# Mutating an antibody Fv against a bacterial acyl-CoA thioesterase

Our target was a bacterial acyl-CoA thioesterase: MNSTEVGRRFETTMVVKVATYDIDYANHVSNIVYFRWLEDLRLQLLEENFPLADLMAEGYMPILASSSIEYKRAIKLFDKPIGHMWIEKLGAATMQFRGEFRVDGVLTTKASHVGLFVDAVRQKPVKLPKQIVSRFENYNK

We started from this Fv, with each chain numbered sequentially: VH: QVQLQQSGPELVKPGVSVKISCKASGYTFTSYLIYWVKQRPGQGLEWIGWILPRRGLTKYNEKFKGKATLTADTSSSTASMQLSSLTSEDSAVYFCARTKFLGLAYWGQGTSVTVSS VL: DIVLTQSPASLAVSLGQRATISCRASESLDLFGFTFMNWYQQKPGQPPKLLIYRGSKLESGIPARFSGSGSRTDFTLTINPVEADDVATYYCQQNKNFRVTFGSGTKLEIK

The two are predicted to dock like this:
């Protein structure tokens, strides 16, 4: 298996449902819907690995610093897309997320997000919490 | 499929305690907060507290400190709430609920507690 | 605690018309790019049902005639058009800093 699993840390997956109200006049999923799905994936990843309640109790709040999406193939009403998101790499204060949507195994969408943490009191970016760095660096396959 | 199954109705006398259970299935129990909500007959919704099963971390509405105690048993995927020193004011339906994307998307069916005078 | 002032307490709307329910918070519900406001529908004998999360996001399986709008302290749930199945009580709810309060509820009836 030339798996996308190699090097993917903290990967989460989500089956997304395409609703009739997600479809624009061109019979494609509108761009805003992709951002909504990616936000849900990011929140799910955090809940599974770094629960927001724990982070906020320690004075940290994650925010999205930048986002990009590459639309390779349109997603349509009767598709059953599967979303994937994982943490690709860490900087001193940043987390780089990668996202994908696939329909029947075929890549339709690629995404990249840069997240960071702010100190909830000072509202300023901080170094990544040590627990995140440690778990990322020690993530055992 | 996420499900929260609560224990059955309770009819109790004043002054005793009752324990309501909420058995979770269809997801990783330890990773999500379980919220508890009270609703008296014909009235609105009132938050009691929540528990994060992974760590047993809790947060309570100040009104319910000393009244409610939240626990979680990760081996059985069951969250529980004990209500102590029951009075007629505690007669209500009690719900457990779990978040999805910060909204309470999954609710138990509710447990009716009736405190007879 | 953050107080939610929900209005009106009851509302009678003709089928096919627009219903608008207001919820005002005693402080901003925006924190770090998240809006900590949710809306629920509750019918007698049933648990609450999530309609809208994070201020404006429509929950899976909820009809598009429900929408949420607003920011900071002022929020609105809109039902357009109102259908017979919408007879219920509606609640706003905030969970900023993972502390929760609910609005007092709005009972929607068909006139």
């Amino acid at each position: 298996m030339n798996s996308t699993e190699v090097g993917r840390r903290f990967e989460t997956t989500m089956v997304v449902k395409v609703a009739t109200y997600d479809i624009d006049y061109a019979n494609h999923v509108s761009n805003i819907v992709y951002f909504r799905w990616l936000e849900d994936l990011r929140l799910q990843l955090l809940e599974e690995n770094f629960p927001l309640a724990d982070l906020m109790a320690e004075g940290y709040m994650p925010i999205l610093a930048s986002s990009s999406i590459e639309y390779k193939r349109a997603i349509k009403l009767f598709d059953k897309p599967i979303g994937h998101m994982w943490i690709e790499k860490l900087g001193a204060a940043t987390m780089q997320f990668r996202g994908e949507f696939r329909v029947d195994g075929v890549l339709t969408t690629k995404a990249s997000h840069v997240g960071l943490f702010v100190d909830a009191v000072r509202q300023k970016p901080v170094k990544l919490p040590k627990q995140i760095v440690s778990r990322f660096e020690n993530y055992n396959k | 499929q996420v499900q929260l199954q609560q224990s059955g109705p309770e009819l109790v006398k004043p002054g005793v305690s009752v324990k309501i259970s909420c058995k979770a299935s269809g997801y990783t129990f330890t990773s999500y907060l379980i919220y508890w909500v009270k609703q008296r007959p014909g009235q609105g919704l009132e938050w009691i507290g929540w528990i994060l099963p992974r760590r047993g971390l809790t947060k309570y509405n100040e009104k319910f400190k000393g009244k409610a105690t939240l626990t979680a048993d990760t081996s059985s995927s069951t969250a529980s709430m004990q209500l102590s020193s029951l009075t007629s004011e505690d007669s209500a339906v009690y719900f457990c609920a779990r978040t999805k994307f910060l909204g309470l998307a999954y609710w138990g069916q509710g447990t009716s507690v009736t405190v007879s005078s | 605690d953050i107080v939610l002032t929900q209005s009106p307490a009851s509302l009678a709307v003709s089928l096919g018309q627009r219903a608008t329910i207001s919820c005002r918070a005693s402080e901003s519900l925006d924190l770090f790019g998240f809006t900590f406001m949710n809306w629920y529908q509750q019918k007698p004998g049933q648990p609450p049902k999530l309609l809208i999360y994070r201020g404006s996001k429509l929950e899976s399986g909820i009809p598009a005639r429900f929408s949420g709008s607003g920011s900071r302290t002022d929020f609105t749930l809109t039902i357009n058009p109102v259908e017979a199945d919408d007879v219920a009580t509606y609640y706003c709810q905030q969970n900023k800093n993972f502390r929760v309060t609910f609005g007092s509820g709005t009972k929607l009836e068909i006139k």

Every structure and binding outcome here was predicted, and nothing was measured.

## 1. Heavy F101S with light F32G/L58E

In this binder, heavy F101S with light F32G/L58E reduced predicted binding. Heavy F101 had rested against target M14, D40 and Q44, light F32 against target M61, I63, V118 and A120, and light L58 against target Y21. The mutant had no reliable pose. Stripping away nonpolar surface probably mattered, though we could not single out one mutation.

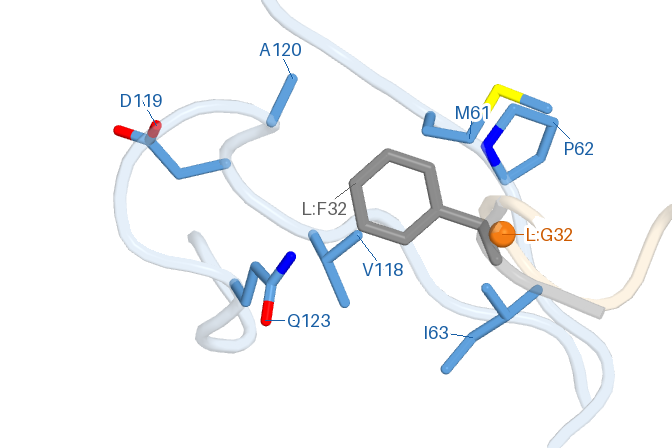
Light F32G overlaid on the earlier pose near target M61, I63 and V118, with the old side chain gray, the new one orange and target residues blue. Only one of the repeated predictions is pictured each time, with dashes for its possible hydrogen bonds; a bond that most other predictions lack is treated as absent in the text.

## 2. Light L29V/G33D/F34L

For light L29V/G33D/F34L, the computed result was a large gain over the running best. In CDR-L1, light G33 had made no steady contact, whereas D33 formed a salt bridge with target R42 and hydrogen-bonded to the backbone of target L64, despite the like charge of target E39 nearby. Light F34 had leaned on target L43, while L34 only grazed the surface. Light position 29 had no steady contact either way.

The pose shifted, bringing heavy L102 and light L31 onto target M61 and breaking the bridge from heavy R55 to target D54. We could not divide the credit, and all three mutations carried forward.

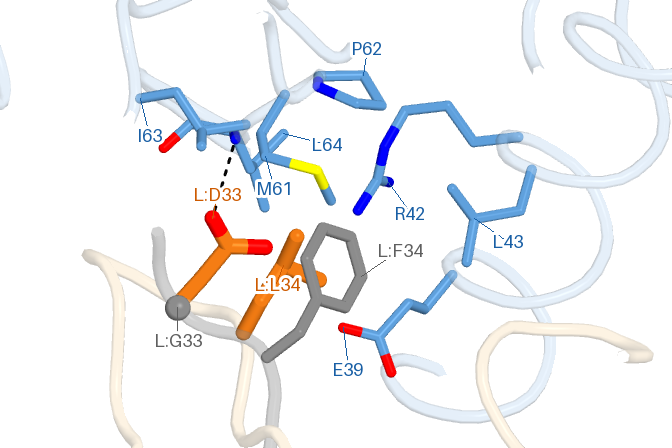
Light F34L and G33D with target E39, R42, L43, M61 and L64.

## 3. Light L31I/N97L

Note that light L31I/N97L was expected to weaken the complex greatly. Light L31 had nestled among target M61, V118, A120 and Q123, while light N97 only brushed target A120 and V121. The mutant could not be placed with confidence, leaving no new contacts to explain the loss.

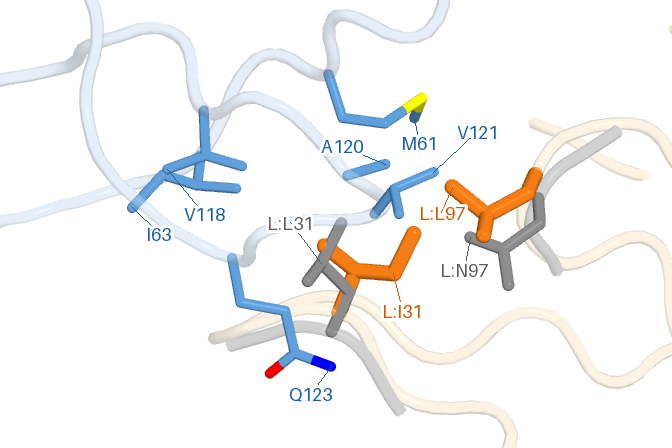
Light L31I/N97L overlaid on the earlier pose near target M61, V118, A120 and V121.

## 4. Heavy L52S

For heavy L52S, the predicted verdict was a severely impaired binder. This CDR-H2 leucine had lain against target A53 and D54, and with serine no dependable pose emerged. The design may have relied on that packing at this stage.

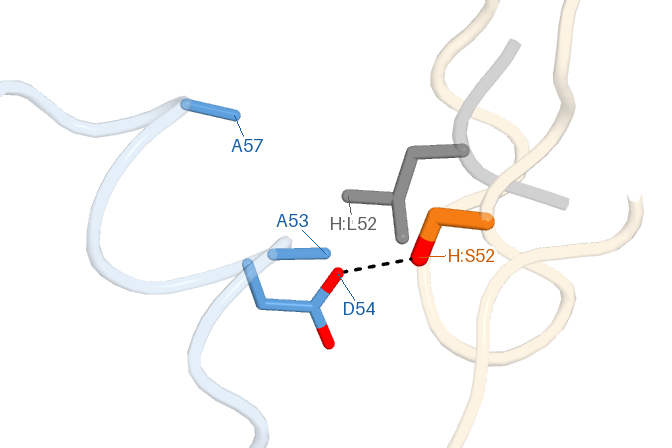
Heavy L52S with target A53, D54 and A57.

## 5. Light L31I

The light L31I mutation alone seemed to hurt predicted binding. Isoleucine kept target A120 but let go of M61, V118 and Q123, and the bridge from light D33 to target R42 disappeared. Isoleucine is leucine's size but branches closer to the backbone, so shape was the likely problem.

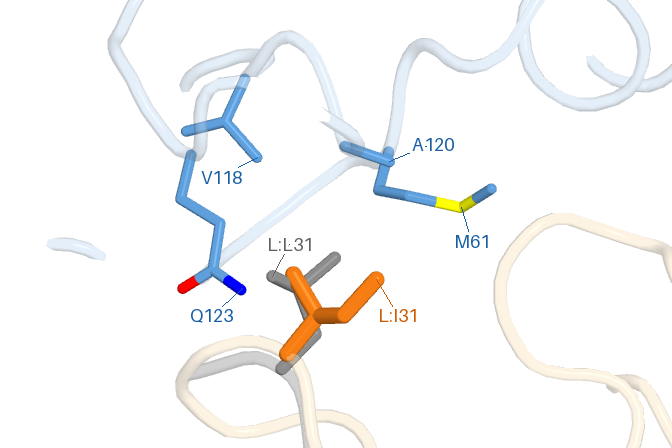
Light L31I with target M61, V118, A120 and Q123.

## 6. Heavy R54W/L102F with light L31I

In this binder, heavy R54W/L102F with light L31I sharply reduced modelled binding. Heavy R54 had formed a salt bridge with target D54, which tryptophan cannot do, and heavy L102 had touched target M61. No trustworthy pose remained. The loss exceeded that of light L31I alone, suggesting that one or both heavy mutations added harm.

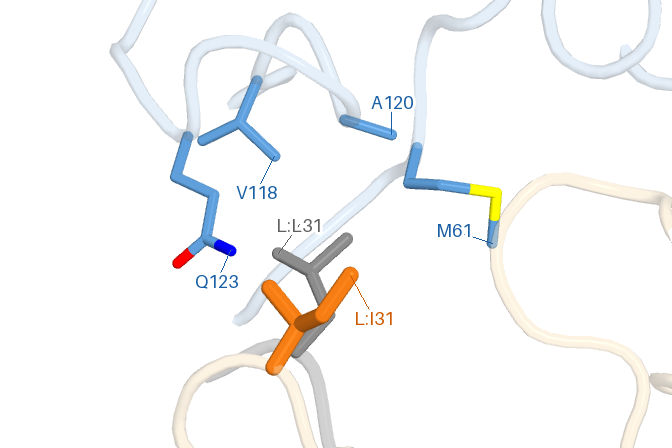
Light L31I overlaid on the earlier pose near target M61, V118, A120 and Q123.

## 7. Heavy L52S/T99S

When we examined heavy L52S/T99S, the prediction was a loss relative to the running best. Heavy S52 traded leucine's packing against target A53 and D54 for a hydrogen bond to D54. Elsewhere, heavy L102 moved from target M61 to M56. Heavy position 99 had no steady contact before or after, so the contacts did not explain why this pair fared less badly than heavy L52S alone.

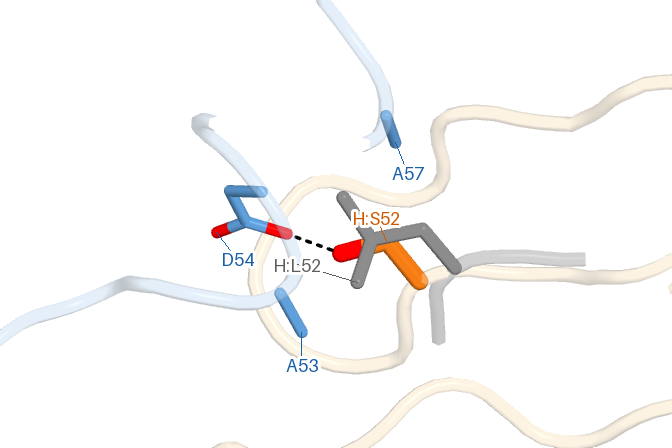
Heavy L52S beside target A53, D54 and A57.

## 8. Light F98L

Light F98L was expected to strengthen the complex, and it joined the running best. In CDR-L3, phenylalanine had covered target M56, G59 and M61, whereas leucine settled against target M56 and A57.

The pose shifted, so that heavy Y32 met target P51, heavy L33 met target A53, and heavy R54 bridged to target E58. Some contacts went, including light L31 with target V118. The smaller side chain perhaps let the heavy chain sit better along this helix.

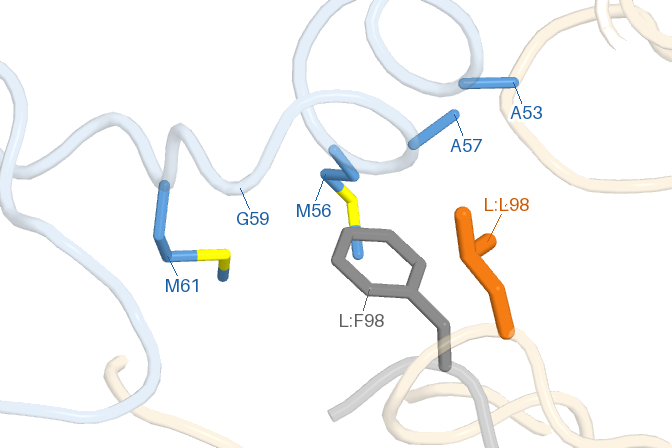
Light F98L with target M56, A57, G59 and M61.

## 9. Heavy L57K

The computed verdict on heavy L57K was an improved binder, and it carried forward. Leucine in CDR-H2 had rested on target A57, and lysine instead hydrogen-bonded to that residue's backbone. A positive charge plausibly also suited a stretch bearing target D54 and E58, although no new salt bridge appeared.

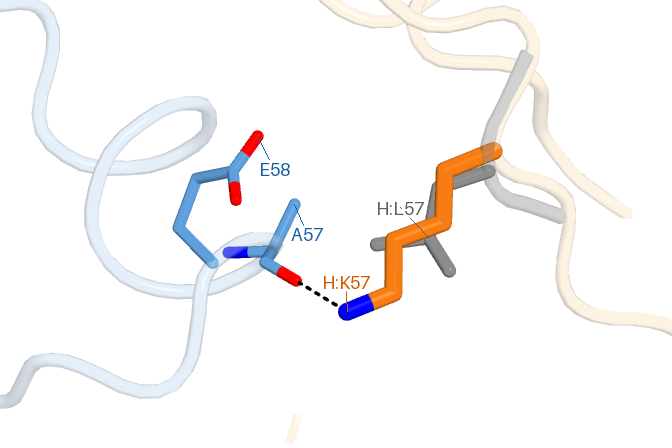
Heavy L57K with target A57 and E58.

## 10. Light L98N

Light L98N seemed to hurt in the predictions. Asparagine made a hydrogen bond to the backbone of target M56 but gave up leucine's packing against M56 and A57, and light L34 came off target M61. A polar group of similar size apparently could not replace the nonpolar contact.

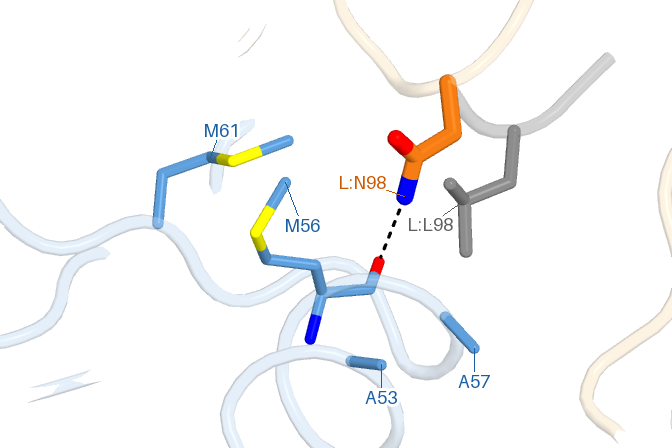
Light L98N with target M56, A57 and M61.

## 11. Light D33G/L98F

In this binder, light D33G/L98F greatly reduced predicted binding. Both mutations restored starting residues. Light position 33 only grazed target E39 either way. Light F98 kept target M56 and exchanged A57 for M61, which light L31 lost. Undoing the earlier gain at light 98 probably contributed, and glycine may have loosened CDR-L1, but the contacts hardly explained so large a drop.

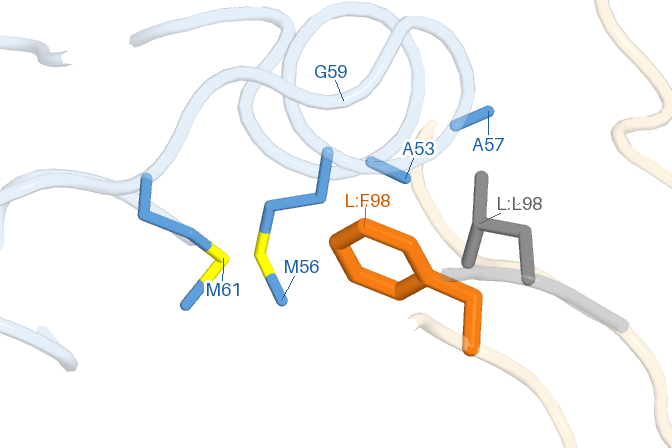
Light L98F with target M56, A57, G59 and M61.

## 12. Light L31D

For light L31D, the modelled result was a large loss relative to the running best. Leucine had lain against target M61, whereas aspartate paired with target R9 in a different pose altogether. A charge was probably unwelcome beside the methionine, and a salt bridge elsewhere did not compensate.

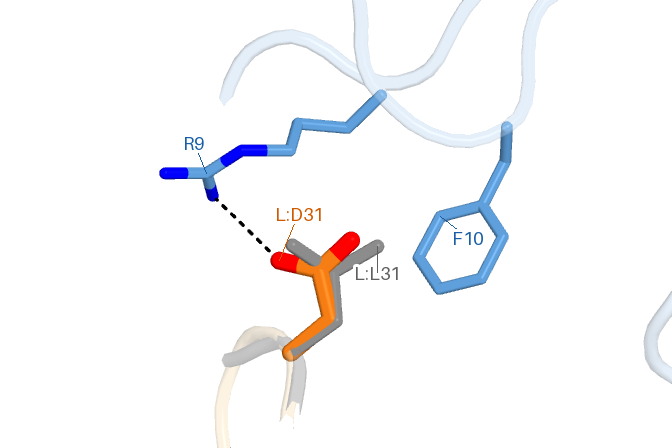
Light L31D near target R9 and F10, with the old binder overlaid on the new pose.

## 13. Heavy L52V/R54G

Note that heavy L52V/R54G was expected to weaken the complex. Heavy L52 had by now been resting on target E58, while valine only skimmed target D54 and A57. Glycine erased the salt bridges from heavy R54 to target D54 and E58. Losing that charge pairing was a likely cause, though it was not tested alone.

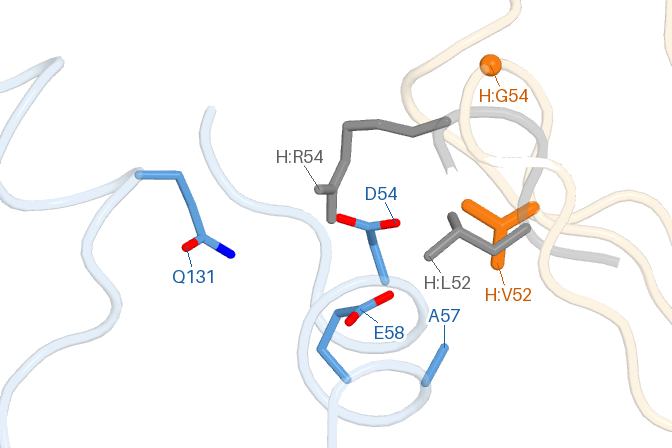
Heavy L52V/R54G with target D54, A57 and E58.

## 14. Heavy T30Y

For heavy T30Y, the predicted verdict was a roughly equivalent binder, and the running best stood. This CDR-H1 threonine had scarcely reached target D54, and tyrosine found no steady partner. There was apparently little to lose at this edge of the interface.

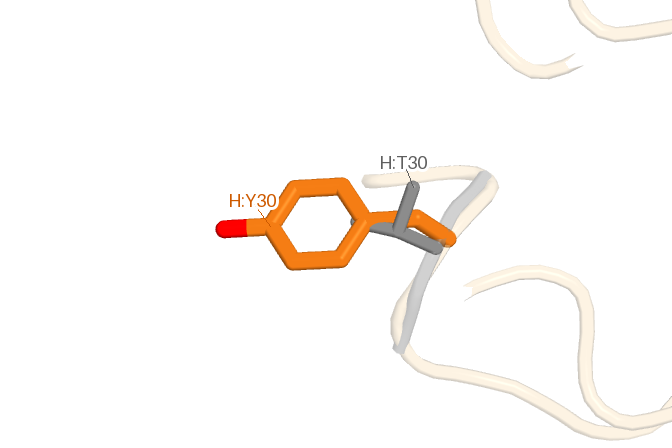
Heavy T30Y, with no target residue close enough to be drawn.

## 15. Heavy L52S with light N97L

Heavy L52S with light N97L seemed to help predicted binding, and both carried forward. Light N97 had lacked a steady contact, but leucine reached the small nonpolar side chain of target A120. Heavy S52 gave up leucine's contact with target E58 and just brushed D54.

You have seen both mutations in losing mutants. Since then, the pose had shifted and heavy K57 had arrived, perhaps making heavy L52 dispensable, and light N97L now came without light L31I. The new packing plausibly helped, but neither mutation was isolated in this background.

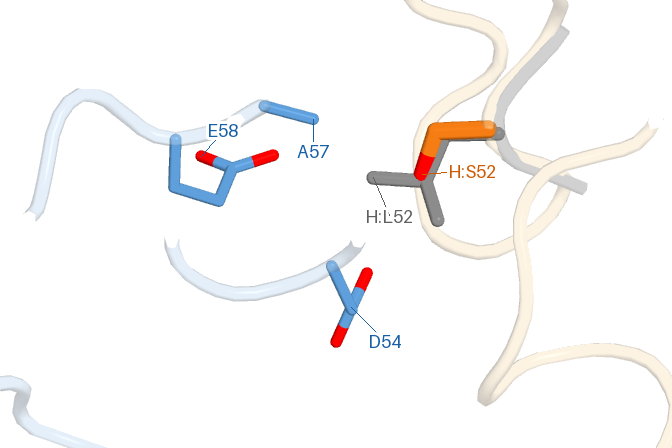
Heavy L52S with target D54, A57 and E58.

## 16. Heavy L102A with light L97F

In this binder, heavy L102A with light L97F sharply reduced computed binding. Heavy L102 in CDR-H3 had fitted against target L52, A53 and M56, and alanine held none of them. Light F97 kept the contact with target A120. Heavy L33 also lost target A57, and light L34 lost target M61. The shortened leucine was the likelier cause, though the bulkier ring could have contributed.

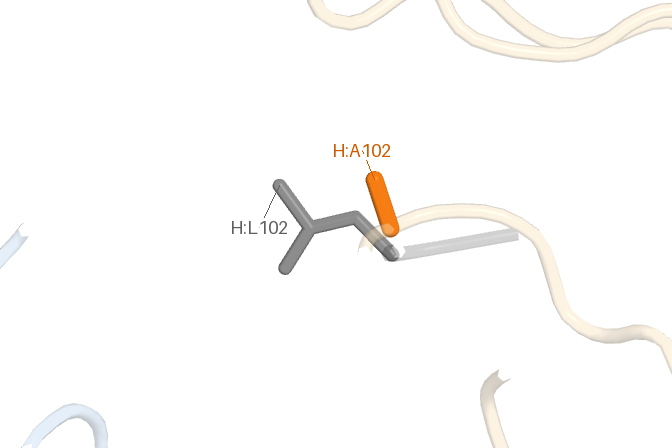
Heavy L102A, with the old binder overlaid on the new pose and no target residue close enough to be drawn.

## 17. Heavy L33Y with light F32W/D33G

When we examined heavy L33Y with light F32W/D33G, the prediction was a large loss relative to the running best. Heavy Y33 gained hydrogen bonds to target D54 but lost A57. Light W32 kept target M61, V118 and Q123 but lost I63, and light G33 gave up aspartate's faint contacts with target E39, R42 and L64. Heavy F101 also left target L43. The new hydrogen bonds apparently could not offset disturbed packing or a looser loop.

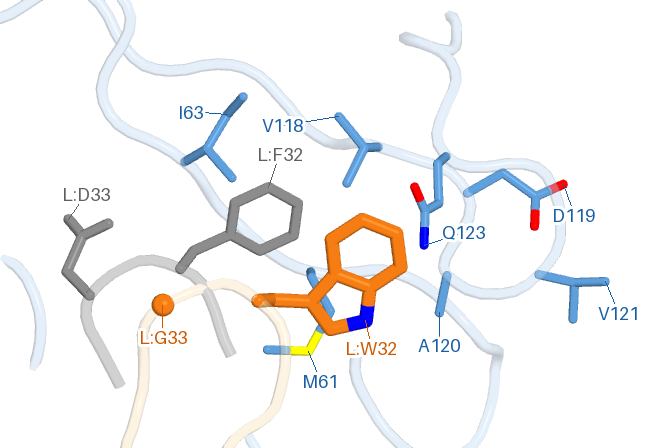
Light F32W/D33G with target M61, I63, V118 and Q123.

## What this target wants from a binder

The best design was mutant 15, carrying heavy L52S/L57K and light L29V/G33D/F34L/N97L/F98L. It had a confidently modelled interface and was predicted to bind far better than the start.

Its sequence was: VH: QVQLQQSGPELVKPGVSVKISCKASGYTFTSYLIYWVKQRPGQGLEWIGWISPRRGKTKYNEKFKGKATLTADTSSSTASMQLSSLTSEDSAVYFCARTKFLGLAYWGQGTSVTVSS VL: DIVLTQSPASLAVSLGQRATISCRASESVDLFDLTFMNWYQQKPGQPPKLLIYRGSKLESGIPARFSGSGSRTDFTLTINPVEADDVATYYCQQNKLLRVTFGSGTKLEIK

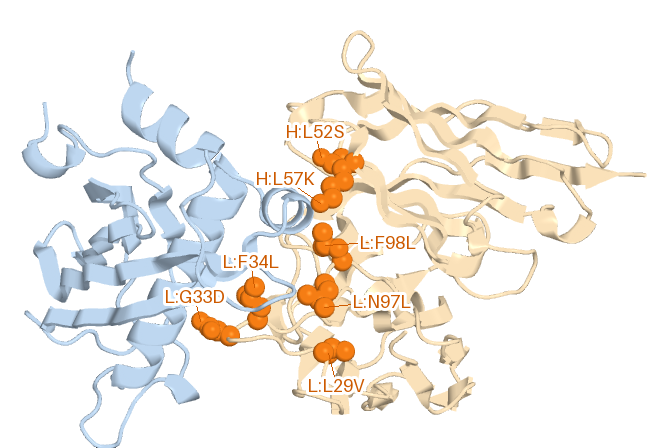
The whole final complex, with the target pale blue, the binder pale orange and side chains that differ from the start as orange spheres.

So what should you take away? The predictions favored well-fitted nonpolar side chains on two neighboring surfaces. Leucines at heavy 33, heavy 102 and light 98 covered the helical patch of target L52, A53, M56 and A57. Light L31, F32, L34 and F36 gathered around target M61, with F32 extending to target I63 and V118, and light L97 reached target A120. Alongside, heavy F101 lay against target L43, Q44 and E47.

Around that core, they favored positive side chains facing acidic ones. Heavy R54 and R55 paired with target D54 and E58, and light R54 and K57 met the patch of target E39 and D40. Heavy K57 added a hydrogen bond to the backbone of target A57.

The predictions disfavored isoleucine or aspartate at light 31, and phenylalanine or asparagine at light 98. Mutants that cut back heavy R54, F101 or L102, or light F32 or D33, also lost, though always alongside other mutations. Finally, they favored judging each mutation in its current setting, since heavy L52S was badly damaging alone in an early design and still ended up in the best one.